# Side-chain changes in a minibinder against a STAS/SEC14 domain protein

The target was a STAS/SEC14 domain-containing protein from Flavobacteriaceae, possibly a single domain of it. Its site was largely helical, with hydrophobic side chains lying among charged ones.

Target sequence: MVSSFSVENKKDHLVIIVEGNYDYWEFLEYPQQILNTCKEHDCDKVLVDLSSVKSEEIALIELFFLGEKIAKILGKKIMLALIWKRESLSDFLVDVATNRSARLKVFDTVKRAEYWLLHQY

Starting binder, 63 residues: QSTLEQMAVFEELKPDLFRLLARYRASGKATDAEYVAEVAKGERAFAARAEALRRKARREGLQ

Backbone model:
């Protein structure tokens, strides 16, 4: 098993914690799993915490396809906050996804991510 | 998503990748050497995916 995906329903948003090792092919399936989980809990706001994910080098081409998949699968329907402490890589991922109208932001703390999810105007 | 739809989307993705890589370099987030390496990785990935899509289309009798 490369990584694990656990879910907590906090009423106004979901929290998904990912632990283990980054694997491109496994992570490429996560946008659909996030959508399915959001539908199951009737919730359109999700925080995905990647801070415990171990990764070596992540190629920008991999982030490109991940961002494209996030936009294709989640689109404007799901607000997605990621907790991820990889500054330049997270900027690239966000650029890819939001150029395709995804509602995605990356944060280094849960507190700031939850504020963004819950205080949209 | 059918193979033909995937091929059409693929034609639009490659220019977007290289535009975003250029922006990433211009923002100072990569050295010239890192940028060249990422471009090469991107070209290889798109070539591999193009070949995979062509093989799938051939199996389905589309080309």
């Amino acid at each position: 098993m490369v990584s694990s995906f656990s879910v907590e329903n906090k009423k106004d948003h979901l929290v998904i914690i990912v632990e283990g090792n980054y694997d491109y092919w496994e992570f490429l399936e996560y946008p659909q799993q996030i959508l399915n989980t959001c539908k199951e809990h009737d919730c359109d706001k999700v925080l995905v915490d990647l801070s415990s994910v171990k990764s070596e080098e992540i190629a920008l081409i991999e982030l490109f396809f991940l961002g494209e998949k996030i936009a294709k699968i989640l689109g404007k329907k799901i607000m997605l906050a990621l907790i991820w402490k990889r500054e330049s890589l997270s900027d690239f991922l966000v650029d890819v996804a939001t150029n395709r109208s995804a509602r995605l932001k990356v944060f280094d703390t849960v507190k700031r991510a939850e504020y963004w999810l819950l205080h949209q105007y | 998503q059918s193979t033909l739809e995937q091929m059409a989307v693929f034609e639009e993705l490659k220019p977007d990748l290289f535009r975003l890589l250029a922006r990433y370099r211009a923002s100072g987030k990569a050295t010239d050497a890192e940028y060249v390496a990422e471009v090469a990785k991107g070209e290889r990935a798109f070539a591999a995916r193009a070949e995979a899509l062509r093989r799938k289309a051939r199996r389905e009798g589309l080309q």

Every verdict on binding here came from a computed assessment of a predicted structure, and nothing was measured.

## Around the target's Leu60

The first design made the change L21Y in binder helix 1, where Leu21 rested against the target's Leu60 and Phe92. With L21Y, predicted binding weakened relative to the start. No reliable pose emerged, so it is only an inference that tyrosine was too large or polar for this spot.

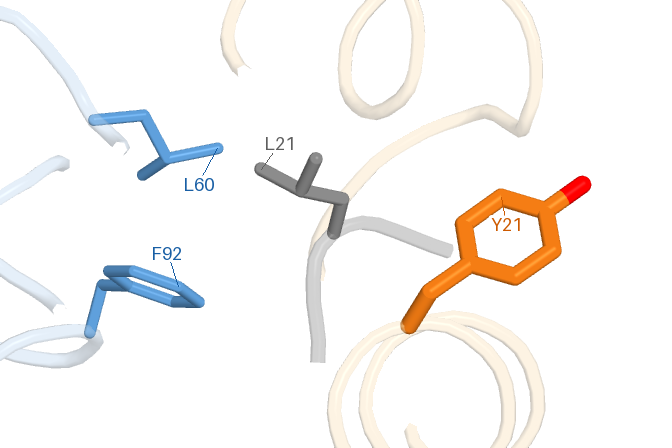
L21Y beside target Leu60 and Phe92, with the old side chain in gray, the new one in orange and target residues in blue. The close-ups each come from a single predicted structure, whose polar contacts are dashed; the text goes by what most predictions agree on, which may be fewer bonds.

E38H replaced a helix 2 glutamate that touched the target's Leu60 and hydrogen-bonded to its backbone, while lying near the like-charged target Glu57. The binder bearing E38H was predicted to engage the target less tightly than the start did. Its placement was uncertain, but the hydrogen bond may have been worth more than any relief from repulsion.

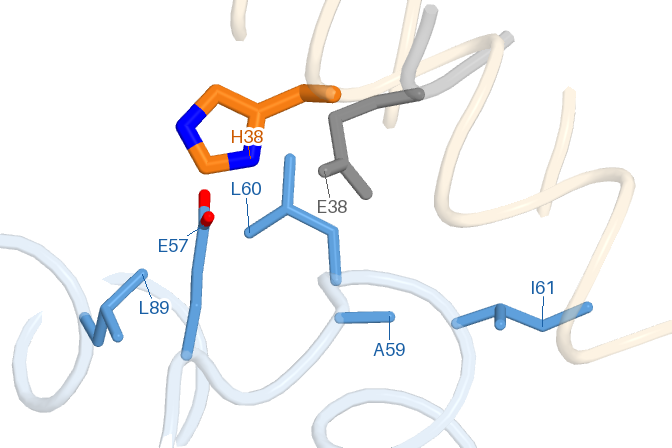
E38H with target Glu57, Ala59, Leu60, Ile61 and Leu89.

A30V enlarged a binder loop residue that had no consistent target contact. The thing to know about A30V is that it greatly strengthened the modelled interaction, giving the best design so far. Val30 only grazed the target's Leu60. However, the binder's Tyr24 left target Leu60 and Ser88 and formed hydrogen bonds to Asp95 and the backbones of Asp91 and Phe92, while binder Leu20 came off target Phe64. The benefit may therefore have been indirect, through a better seating of Tyr24.

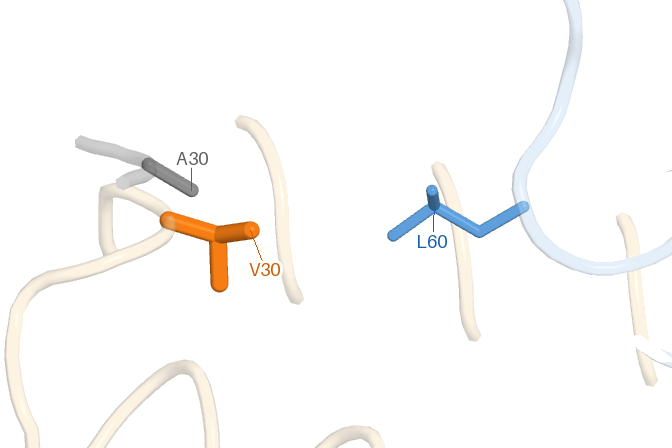
A30V next to target Leu60.

## The hydrophobic face and the helices across it

With Val30 carried forward, L17M changed a helix 1 leucine that lay against the target's Ile61 and Phe64. Set against the best design so far, L17M was predicted to bind better, and it was kept. Met17 retained both contacts and also reached target Leu60 and Phe92, which binder Leu21 largely gave up. Binder Tyr24 also settled against target Asp91. The longer side chain probably spanned the hydrophobic patch more fully.

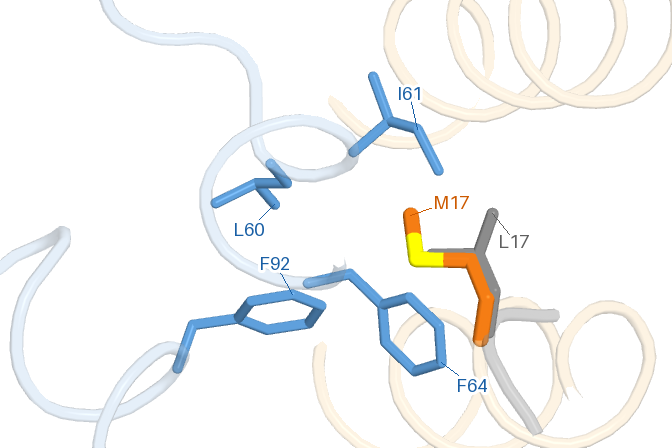
L17M among target Leu60, Ile61, Phe64 and Phe92.

L21N altered the binder's Leu21, by then only brushing target Leu60 and Phe92. With L21N installed, the design was expected to be a far inferior binder. There was no dependable pose to inspect, but a polar amide plausibly made a poor neighbor for those two hydrophobic residues.

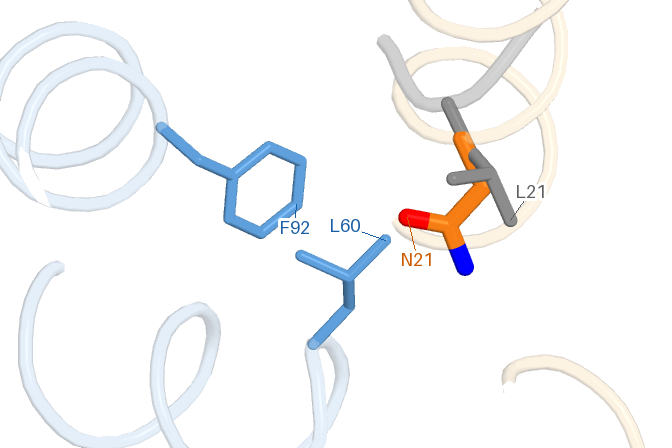
L21N beside target Leu60 and Phe92.

E38M swapped the binder's Glu38, still touching target Leu60 and bonded to its backbone, for a nonpolar residue of similar length. After E38M, the computed affinity was far lower than for the best design so far. The complex could not be modelled with confidence. Methionine probably could not replace a carboxylate as the acceptor for a backbone NH.

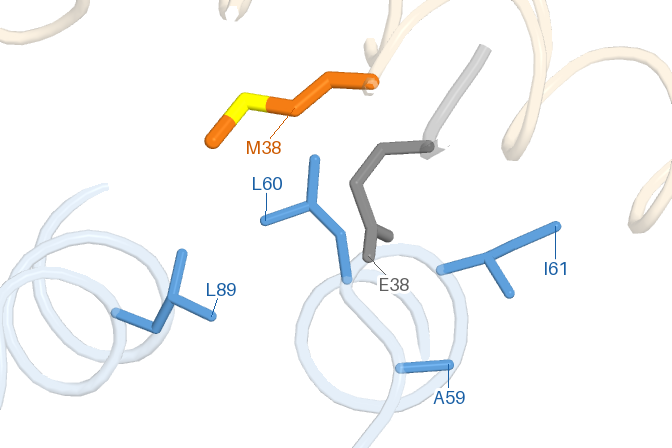
E38M with target Ala59, Leu60, Ile61 and Leu89.

Further along helix 2, R49Y replaced an arginine that leaned on the target's Phe65. With R49Y, predicted binding weakened sharply. Tyr49 instead touched the target's Tyr24, Ile61 and Glu62, hydrogen-bonding to the last, and binder Lys29 gained a salt bridge to target Asp95. Meanwhile, the binder's Met17, Tyr24 and Phe46 lost their packing against target Phe92, Asp91 and Phe65, respectively. The new contacts apparently did not repay the disruption of the old ones.

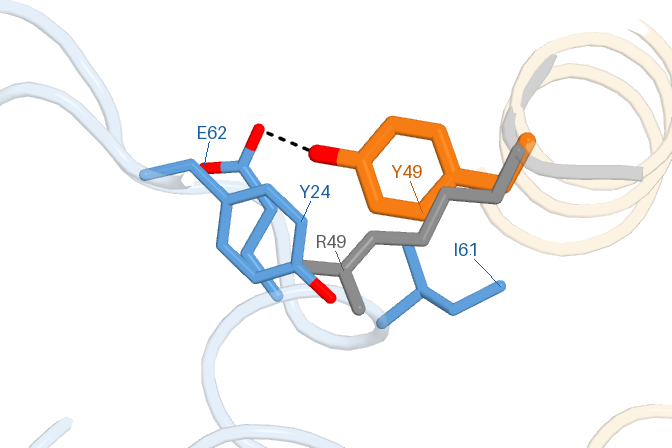
R49Y with target Tyr24, Ile61 and Glu62, the old binder laid onto the new pose.

E38W put an indole in place of the binder glutamate that bonded to target Leu60. The binder bearing E38W was predicted to hold the target far less tightly than the best design so far. No trustworthy pose resulted, though tryptophan's bulk and lack of a good hydrogen-bond acceptor were plausible causes.

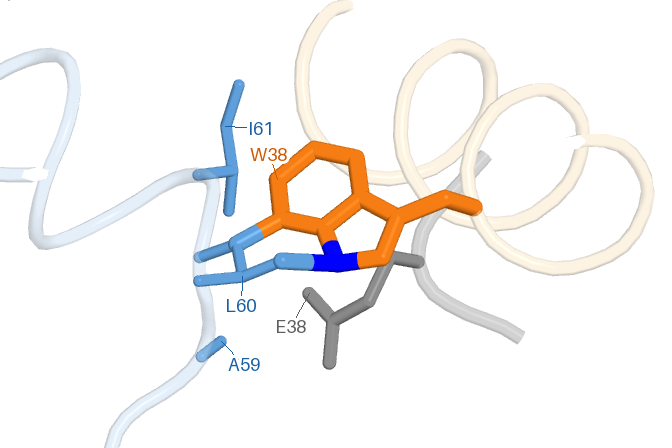
E38W near target Ala59, Leu60 and Ile61.

L21I moved only the branch point of the binder's Leu21, which lightly touched target Leu60 and Phe92. This change greatly weakened the modelled interaction. Ile21 packed against Leu60 alone, while the target's Glu57 lost its salt bridge to binder Lys41 and ended up near binder Glu38. Those shifts did not clearly explain so large a drop. Together with the tyrosine and asparagine results, it suggested that leucine's shape mattered as well as its hydrophobicity.

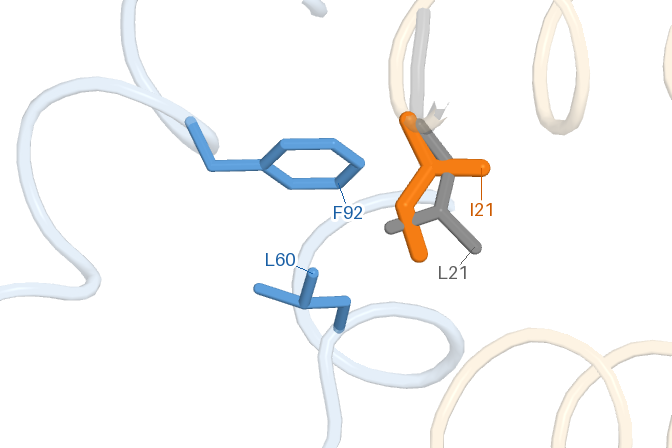
L21I beside target Leu60 and Phe92.

M17F placed an aromatic ring where the binder's Met17 contacted target Leu60, Ile61, Phe64 and Phe92. Compared with the best design so far, M17F came out better in the prediction and was carried forward. Phe17 touched the same residues, and the salt bridge from binder Lys41 to target Glu57 disappeared. A broad, rigid ring probably filled this partly aromatic patch better than either leucine or methionine.

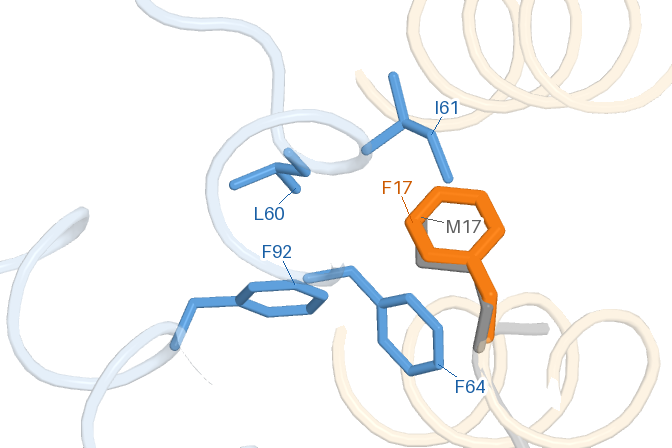
M17F among target Leu60, Ile61, Phe64 and Phe92.

## The chain ends and the borders of the patch

Q1E changed the binder's N-terminal glutamine, then in only glancing contact with target Lys72. With Q1E installed, the design was expected to be a roughly equivalent binder, so Gln1 stayed. Glu1 did form a salt bridge with Lys72, but an ion pair on a loose chain end probably added little in competition with water.

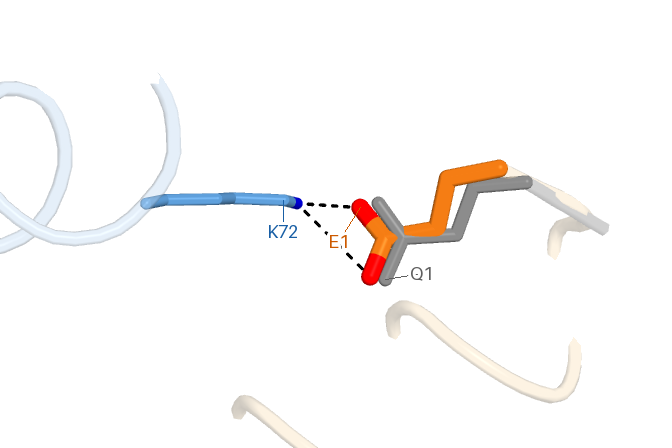
Q1E next to target Lys72.

G61R altered a loop glycine near the binder's C-terminus that made no lasting contact with the target. After G61R, the computed affinity was about the same, and the change was not kept. Arg61 found no steady partner either, which likely explained the result. Binder Tyr24 lost its packing against target Asp95 at no evident cost.

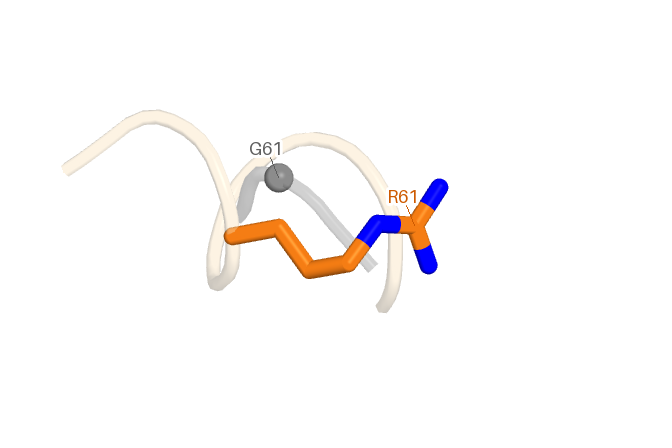
G61R, with no target residue close enough to draw.

D16R reversed the charge of a helix 1 aspartate that touched target Phe64 and formed a salt bridge with Arg100. With D16R, predicted binding held about steady, and Asp16 remained. Arg16 lay against both target residues despite sharing Arg100's charge. Either the salt bridge contributed little, or the extra packing offset its loss.

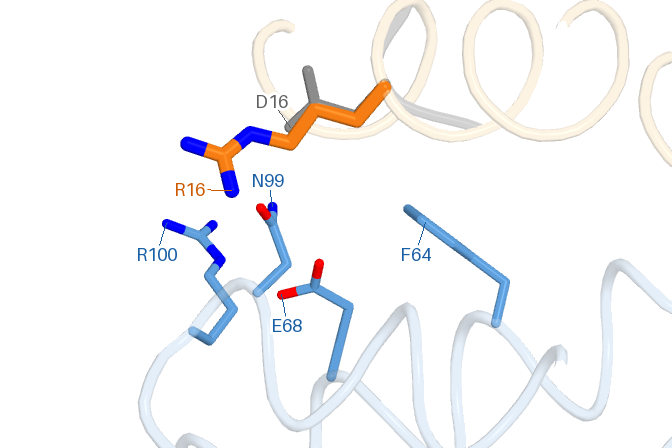
D16R with target Phe64, Glu68, Asn99 and Arg100.

E38Y replaced the binder's Glu38, which still sat against target Leu60 and bonded to its backbone. The binder bearing E38Y was predicted to engage the target far less tightly than the best design so far. Tyr38 kept the packing but lost the hydrogen bond, supporting the inference that this bond was what histidine, methionine and tryptophan had also failed to replace.

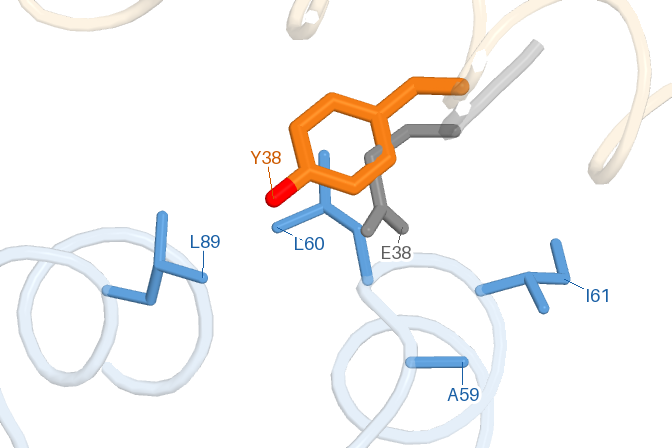
E38Y with target Ala59, Leu60, Ile61 and Leu89.

F10L exchanged a helix 1 phenylalanine that had no stable contact with the target. The point about F10L is that it strengthened the modelled interaction, making this the best design so far. Leu10 nestled against target Phe65, so the smaller side chain seemingly extended the hydrophobic interface where the ring had not settled.

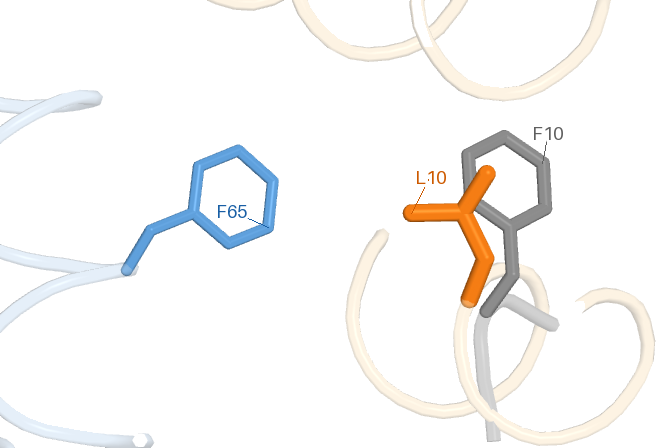
F10L beside target Phe65.

Y24W enlarged the binder's Tyr24 in helix 1, which packed against target Phe92 and Asp95 and hydrogen-bonded to Asp95 and the backbones of Asp91 and Phe92. Against the best design so far, Y24W was predicted to be about equivalent, and tyrosine stayed. Trp24 kept the bond to Asp95 and lay against Asp91 and Phe92. Its larger surface may have compensated for the missing backbone bonds.

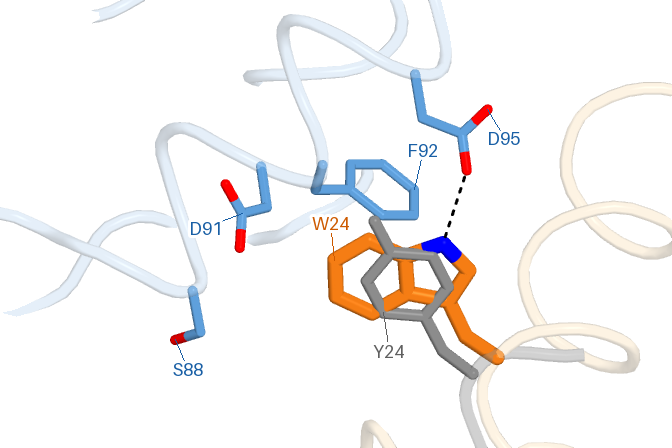
Y24W with target Ser88, Asp91, Phe92 and Asp95.

## The whole interface

The best design overall carried F10L, A30V and L17F, the last by way of methionine. It was predicted to bind far better than the start, with a confidently modelled interface.

Final binder: QSTLEQMAVLEELKPDFFRLLARYRASGKVTDAEYVAEVAKGERAFAARAEALRRKARREGLQ

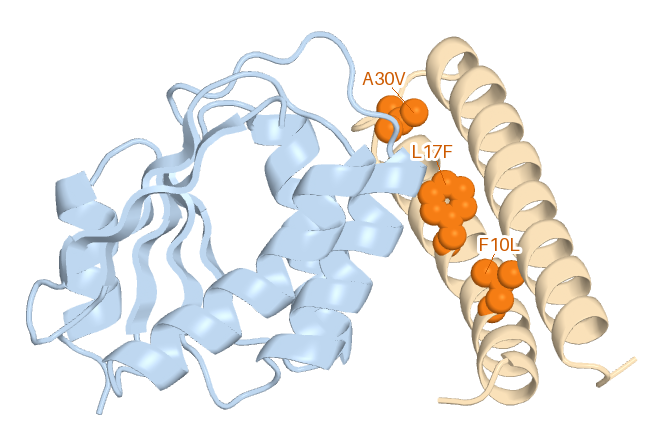
The final complex, with the target in pale blue, the binder in pale orange and side chains that differ from the start as orange spheres.

The predictions favored hydrophobic coverage of the target's Leu60, Ile61, Phe64, Phe65 and Phe92. On the binder, that meant phenylalanine at the central position 17, leucine at 10 and 21, and valine in the loop at 30. Binder Leu13, Leu20, Ala45 and Phe46 also covered this patch, though they were never varied. Among the binder's polar residues, the predictions favored glutamate at 38 for the target's Leu60 backbone, arginine over tyrosine at 49, and a hydrogen-bonding aromatic, tyrosine or tryptophan, at 24.

The charge changes at binder positions 1, 16 and 61 made little predicted difference. The changes to avoid were replacing Glu38 with an aromatic or nonpolar residue, putting tyrosine at 49, and making Leu21 larger, polar or differently branched, even though its contact looked slight.